# A helical minibinder against a Bdellovibrionota histidine kinase

A tyrosine stood out on one helix of the target, a histidine kinase from Bdellovibrionota, beside a second helix rich in leucine and valine. The starting design, a 68-residue minibinder, met this surface with its own helices 2 and 3. All structures and binding outcomes described here were predicted by a model, not measured.

Target sequence, possibly a single domain: MKHISVEEFTTPAVHVVDQNASIDIAFKIMKDNGIRHLPVSDGNQIVGIISERDVMSIYGKSWCDGVLVKDFMNESVLAVNKDDSLGEVAYQLSSNKVGSAIVLNNRNRVYGIFTVTDALNALVEVFVDDAYKRSDLRN

Starting design: MTPEERAREYKAWAQGLNLRELIALARKTASDGLSGKMDSFDASFNLTLTVVVLEERKKELEREGANQ

Computed backbone of the complex, before any changes:
């Protein structure tokens, strides 16, 4: 398969939340910045992903005021490098049934989140529609 | 069925398609996954394999032209 980096189809995620933060803080970050997925850190590495849909499933319930991100986050994370192959990352998501990957830069910091929805769009654009070719190659 | 067996069977089936059919299959698979008509993991799995077969077919055609 032609090597196209997953970076080319990943929207940068500039925000990360600490696993000990409240889900109210995570929700505010997502709402204020218009993002639906937020990487979760333990201070050293990404340990999970929390989504707006997940938070909304419990939002407004009386017991959620003290809920920490680590108590609710999805710990089934796939971590990949921004230079990794688009096709390989897409296959890893589907074969492991993981809805999104944390995309890391060369300094092992979060670059962004790449989802199964992103994979469906990107694979067609790059390999079927030939729309990607001129913008990426920089011939 | 294991993912490996599923992948092998899907590839074998897709290898019987011509280039036009592979392109149409890829577009339909992506559309079905995005609309929810097909499970998104199944759509992503099948689309990835369809693209692999499509790229293999393109390369085979290139080699056949270069060898003639």
């Amino acid at each position: 398969m032609k090597h196209i980096s997953v970076e080319e189809f990943t929207t940068p995620a500039v925000h990360v939340v600490d696993q000990n933060a409240s889900i109210d803080i995570a929700f505010k970050i997502m709402k204020d910045n218009g993002i639906r997925h937020l990487p979760v850190s333990d201070g050293n590495q990404i340990v999970g992903i929390i989504s707006e849909r997940d938070v909304m499933s419990i939002y407004g319930k009386s017991w959620c005021d003290g809920v920490l991100v680590k108590d609710f986050m999805n710990e089934s994370v796939l971590a990949v490098n921004k230079d990794d192959s688009l096709g390989e990352v897409a296959y890893q998501l589907s074969s492991n049934k993981v809805g999104s990957a944390i995309v890391l830069n060369n300094r092992n910091r979060v670059y962004g989140i790449f989802t199964v929805t992103d994979a469906l769009n990107a694979l067609v654009e790059v390999f079927v529609d030939d729309a990607y070719k001129r913008s990426d190659l920089r011939n | 069925m294991t993912p490996e067996e599923r992948a092998r069977e899907y590839k074998a089936w897709a290898q019987g398609l011509n280039l036009r059919e592979l392109i149409a299959l890829a577009r339909k698979t992506a559309s079905d996954g995005l609309s929810g008509k097909m499970d998104s993991f199944d759509a992503s799995f099948n689309l990835t394999l369809t693209v692999v077969v499509l790229e293999e077919r393109k390369k085979e055609l290139e080699r056949e032209g270069a060898n003639q």

## Helix 2 and its neighbours on the target

The first variant, L34P, replaced a binder leucine that rested against target T117, L120 and N121. Computed binding went down relative to the starting design, which remained the running best. The variant could not be placed on the target with confidence. Proline lacks leucine's reach and cannot donate a backbone hydrogen bond, so it may have both shrunk the contact and distorted the helix.

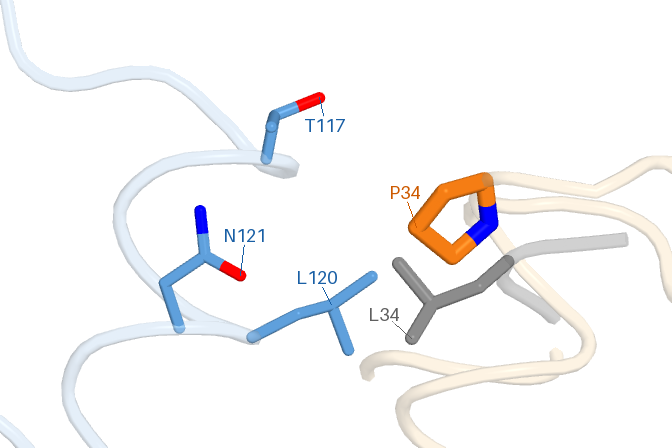
L34P with target T117, L120 and N121, showing the old side chain in gray, the new one in orange and the target's residues in blue. Throughout, dashed lines are the polar contacts of just the one model drawn; the description keeps to bonds found in a majority of the models.

A24E changed a binder alanine that had no lasting contact with the target. The edit was predicted to leave binding about the same and was not kept. The glutamate found no partner either, which probably explained why its charge was tolerated.

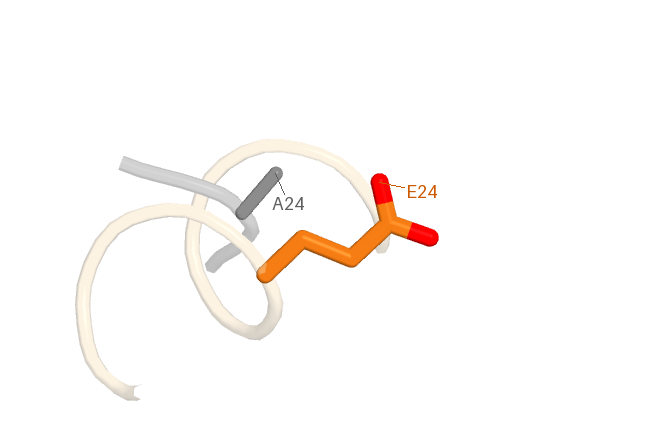
A24E, with no target residue near enough to draw.

In R27L, leucine replaced a binder arginine that lay against target V128 and formed a salt bridge with target D129. This was expected to reduce affinity, and the arginine stayed. No reliable bound arrangement emerged. Leucine could in principle cover a valine but cannot pair with an aspartate, so the missing salt bridge was a plausible cause.

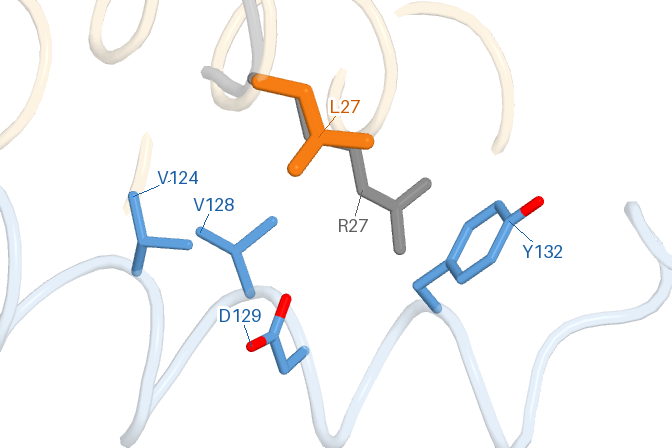
R27L beside target V124, V128, D129 and Y132.

## The aromatic residues of helix 3

F41H altered the binder phenylalanine that covered target loop residues K97, V98 and G99, along with V116. The variant was inferior by the score and was dropped. Its position on the target was uncertain. Histidine is smaller and more polar than phenylalanine, and this patch seemed to prefer a fully nonpolar ring.

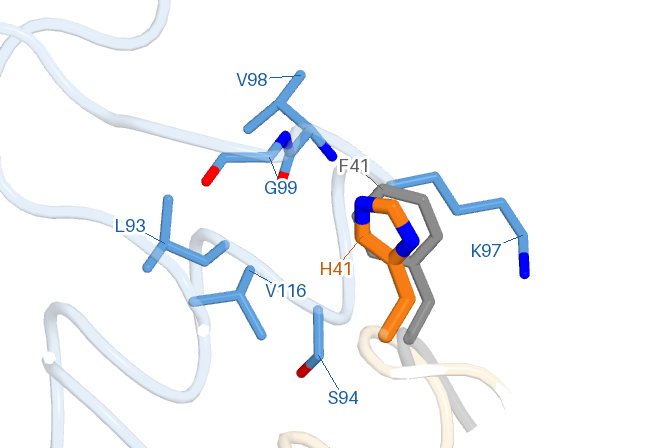
F41H among target L93, S94, K97, V98, G99 and V116.

One turn along, F45Y added a hydroxyl to the binder ring that touched target Y91, S94 and S95. Computed binding held roughly level, and the running best kept F45. The tyrosine still met target Y91 and S94, though not S95. Elsewhere, binder L47 lost target V124, binder V52 lost target M1, and binder K58 lost its hydrogen bond to the backbone of target F127. Either ring apparently served beside target Y91, but the contacts did not explain why these losses cost so little.

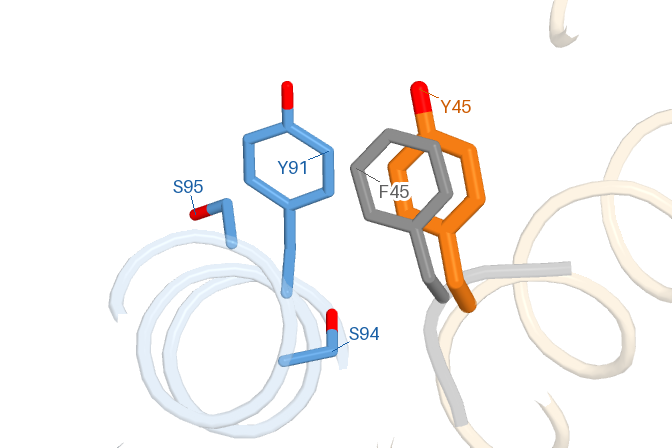
F45Y next to target Y91, S94 and S95.

F41Y+S44D changed both the binder ring over target K97, V98, G99 and V116 and a binder serine that only grazed target A90, S94, V116, A119 and L120. The pair was predicted to impair binding and was not carried forward. The model gave no trustworthy complex. An aspartate among mostly nonpolar residues would be costly to strip of water, and the tyrosine hydroxyl might have crowded the target loop, but the two effects could not be separated.

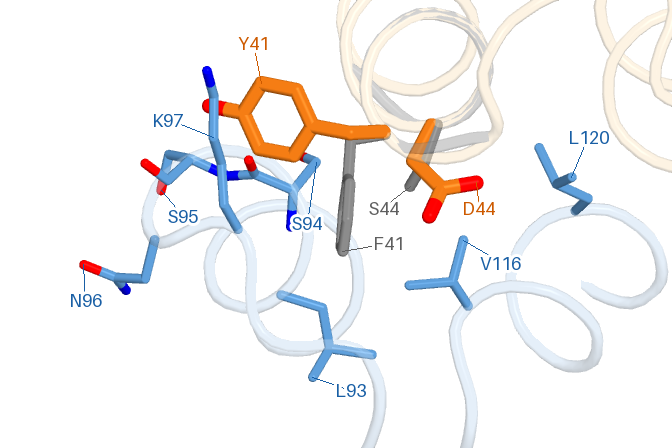
F41Y+S44D laid onto the earlier design's pose, with target L93, S94, S95, N96, K97, V116 and L120.

## The middle of helix 3 and the surrounding scaffold

S44L edited that binder serine alone, at its glancing contact with target A90, S94, V116, A119 and L120. Computed binding went up sharply, and this variant became the running best. The leucine packed against all of those target residues and also reached L93. It probably filled a largely hydrophobic hollow between the target helices, burying surface that the small, polar serine had left uncovered.

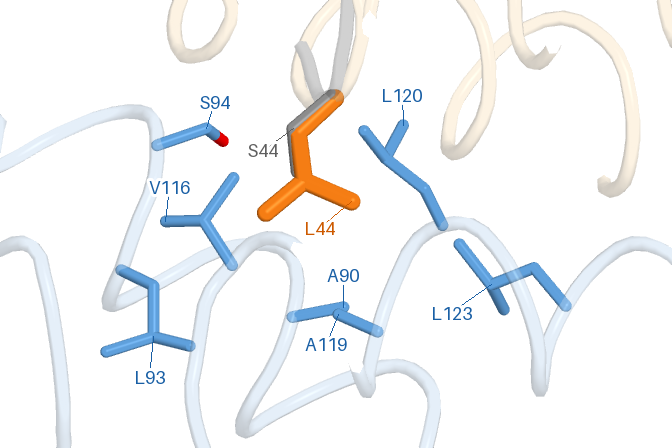
S44L with target A90, L93, S94, V116, A119, L120 and L123.

With S44L in place, K11M replaced a lysine on binder helix 1 that made no steady contact with the target. The variant was about equal by the score and was set aside. The methionine did not engage the target either. Binder L54 gained contact with target V128, and binder K58 formed a salt bridge with target D130, but these distant shifts brought no evident benefit.

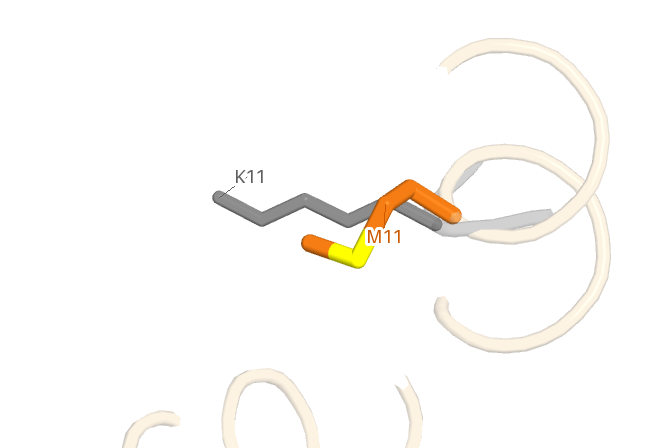
K11M, with no target residue close enough to show.

L34M+L44I exchanged two binder leucines, the first touching target T117, L120 and N121, the second seated among target A90, L93, S94, V116, A119 and L120. Together the edits were expected to reduce affinity, so both leucines stayed. The methionine kept the same partners, whereas the isoleucine no longer reached target L93 or A119. Binder F45 also lost target Y91 and S94, although binder I23 and L54 gained contact with target V128 and binder F41 gained a backbone hydrogen bond to target S94. Isoleucine branches closer to the backbone and may have fitted the hollow less well, but the methionine could have contributed too.

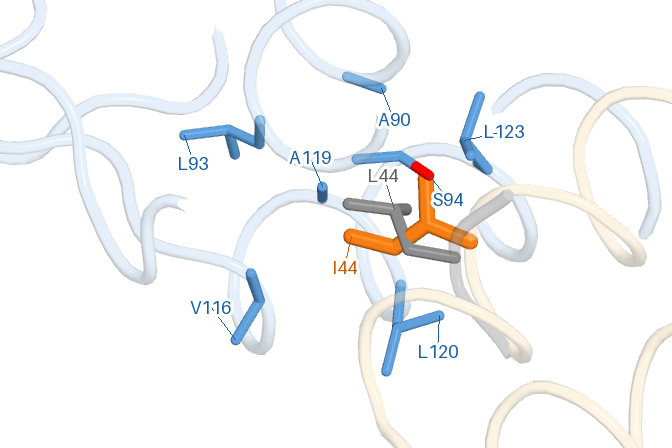
The L44I edit with target A90, L93, S94, V116, A119, L120 and L123.

L44H+L47K replaced the binder leucine in that hollow and a neighbouring one that lay on target L120 and L123. Computed binding went down steeply, and neither edit was kept. The binder had no dependable placement on the target. A polar ring and a charged amine were probably poor matches for this nonpolar surface, though the share of each was unknown.

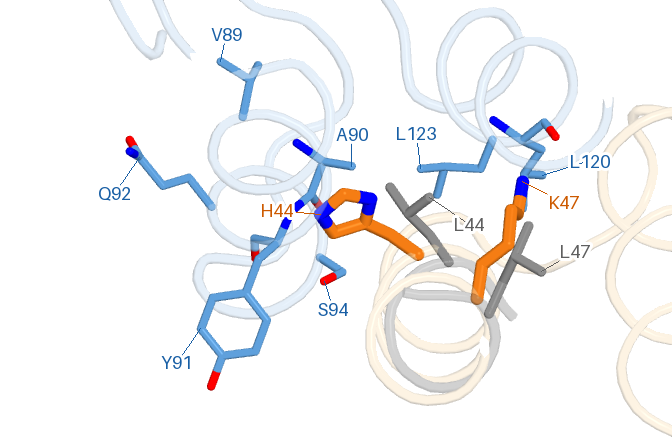
L44H+L47K laid onto the earlier design's pose, with target V89, A90, Y91, Q92, S94, L120 and L123.

T48V+V53A changed a binder threonine that touched target Y91 and a binder valine with no regular target contact. The variant was predicted to improve binding and became the running best, with both edits joining S44L. Binder V48 kept target Y91 and added A90, while binder A53 stayed out of the interface. Valine resembles threonine with a methyl in place of the hydroxyl, which may have suited the target's alanine and aromatic ring. Neither edit was tested alone, however, so the gain belonged to the pair.

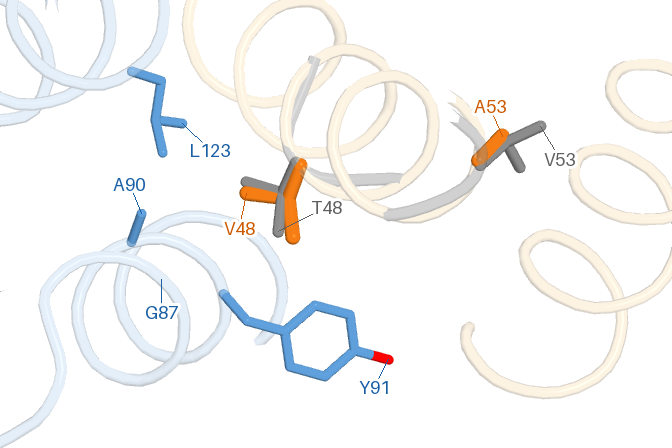
T48V+V53A with target G87, A90, Y91 and L123.

L44Y replaced the binder leucine that, in the new running best, contacted target A90, S94, V116, A119 and L120. The variant was far inferior by the score, and the leucine was retained. No convincing complex was predicted. Tyrosine's long, rigid ring and polar tip were probably more than the hollow could accommodate, suggesting that bulk helped only when shape and chemistry matched.

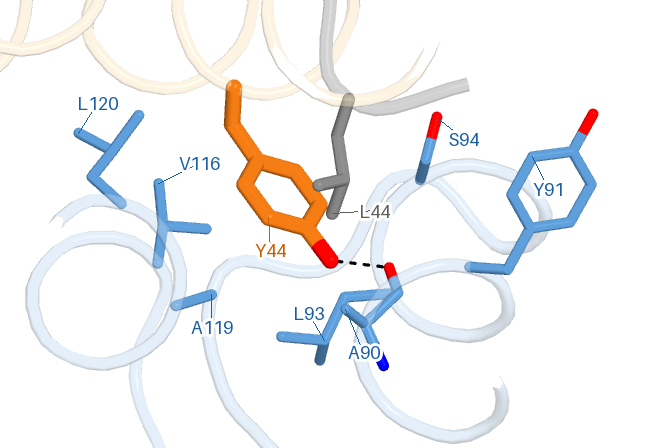
L44Y among target A90, Y91, L93, S94, V116, A119 and L120.

## The periphery of the interface

R20K swapped an arginine on binder helix 2 that had no stable partner on the target. Predicted affinity was essentially unchanged, and the edit was not adopted. The lysine likewise made no steady contact, and keeping the positive charge presumably disturbed little.

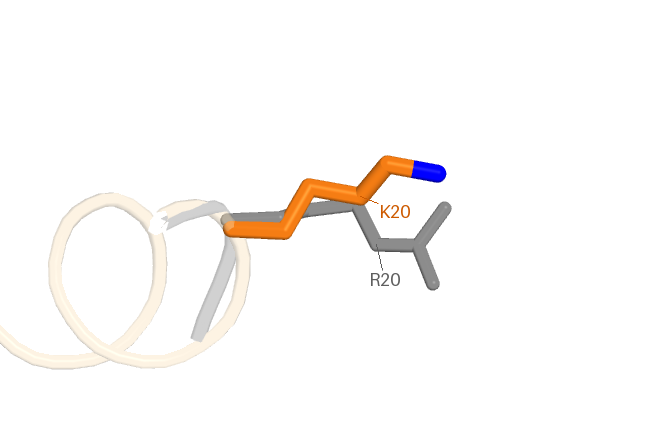
R20K, with no target residue within drawing range.

R20K+Q68N combined that swap with an edit of the binder's C-terminal glutamine, and neither original residue held a contact with the target. Computed binding stayed about where it was, leaving the running best in place. Both new residues remained free of the target, consistent with conservative changes outside the interface.

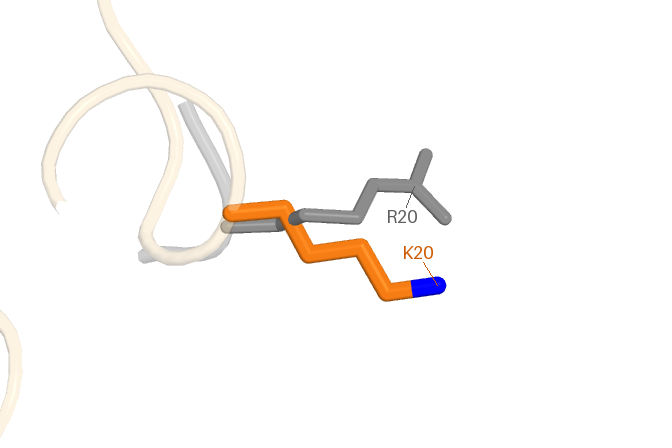
The R20K edit of R20K+Q68N, with no target residue near enough to appear.

Q68N alone shortened the same unengaged binder glutamine. The variant was comparable by the score and was not kept. The asparagine also lacked a target partner, so the length of this terminal amide side chain seemed unimportant.

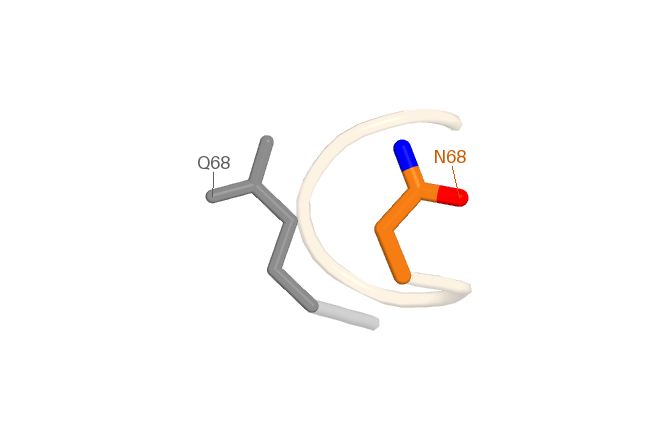
Q68N, with no target residue close enough to draw.

E4P replaced a glutamate near the start of binder helix 1 that had no persistent target contact. It was expected to have little effect on affinity, and the glutamate stayed. The proline only brushed target Y91. A helix's first turn usually accepts proline, which may explain the contrast with L34P, an edit that also removed an interface side chain.

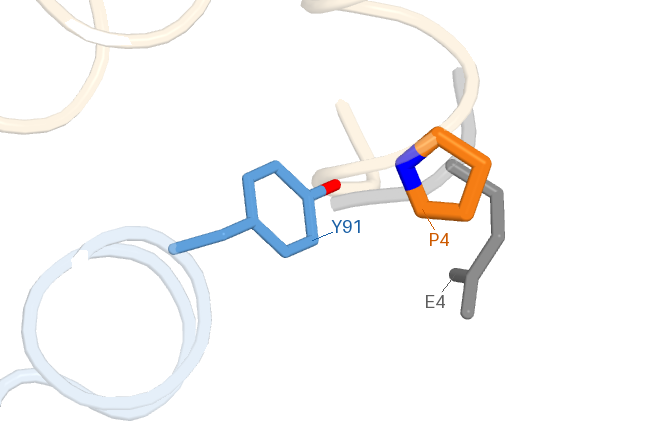
E4P with target Y91.

## The interface as a whole

The overall best design was S44L+T48V+V53A. It was expected to enhance affinity greatly over the starting design, and its interface was predicted with confidence.

Final design: MTPEERAREYKAWAQGLNLRELIALARKTASDGLSGKMDSFDALFNLVLTVVALEERKKELEREGANQ

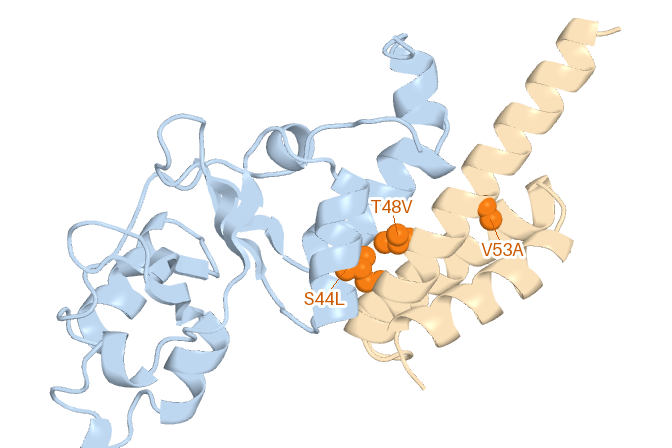
The final complex, with the target in pale blue, the binder in pale orange and the side chains that differ from the start as orange spheres.

The predictions favored a nonpolar face on binder helix 3, centred on a leucine at position 44 among target A90, S94, V116, A119 and L120. Serine there appeared too small and tyrosine too large or polar, while aspartate, histidine and isoleucine each appeared only in paired edits that lowered computed binding. Around that centre, the favored binder had phenylalanine at 41 against the target loop, an aromatic ring at 45 beside target Y91, and leucine at 47 on target L120 and L123. Valine at 48, favored jointly with V53A, extended this face over target A90 and Y91.

On binder helix 2, the predictions favored keeping leucine at 34 and an arginine at 27 able to pair with target D129. Binder A26, V51, V52, L54, E55 and K58 completed the interface around target M1, F127 and V128, but were never edited. Edits confined to binder positions 4, 11, 20, 24 and 68 made little difference. The predictions argued against proline at 34, losing the charge at 27, a more polar ring at 41, and polar, charged or oversized side chains facing the target's hydrophobic hollow.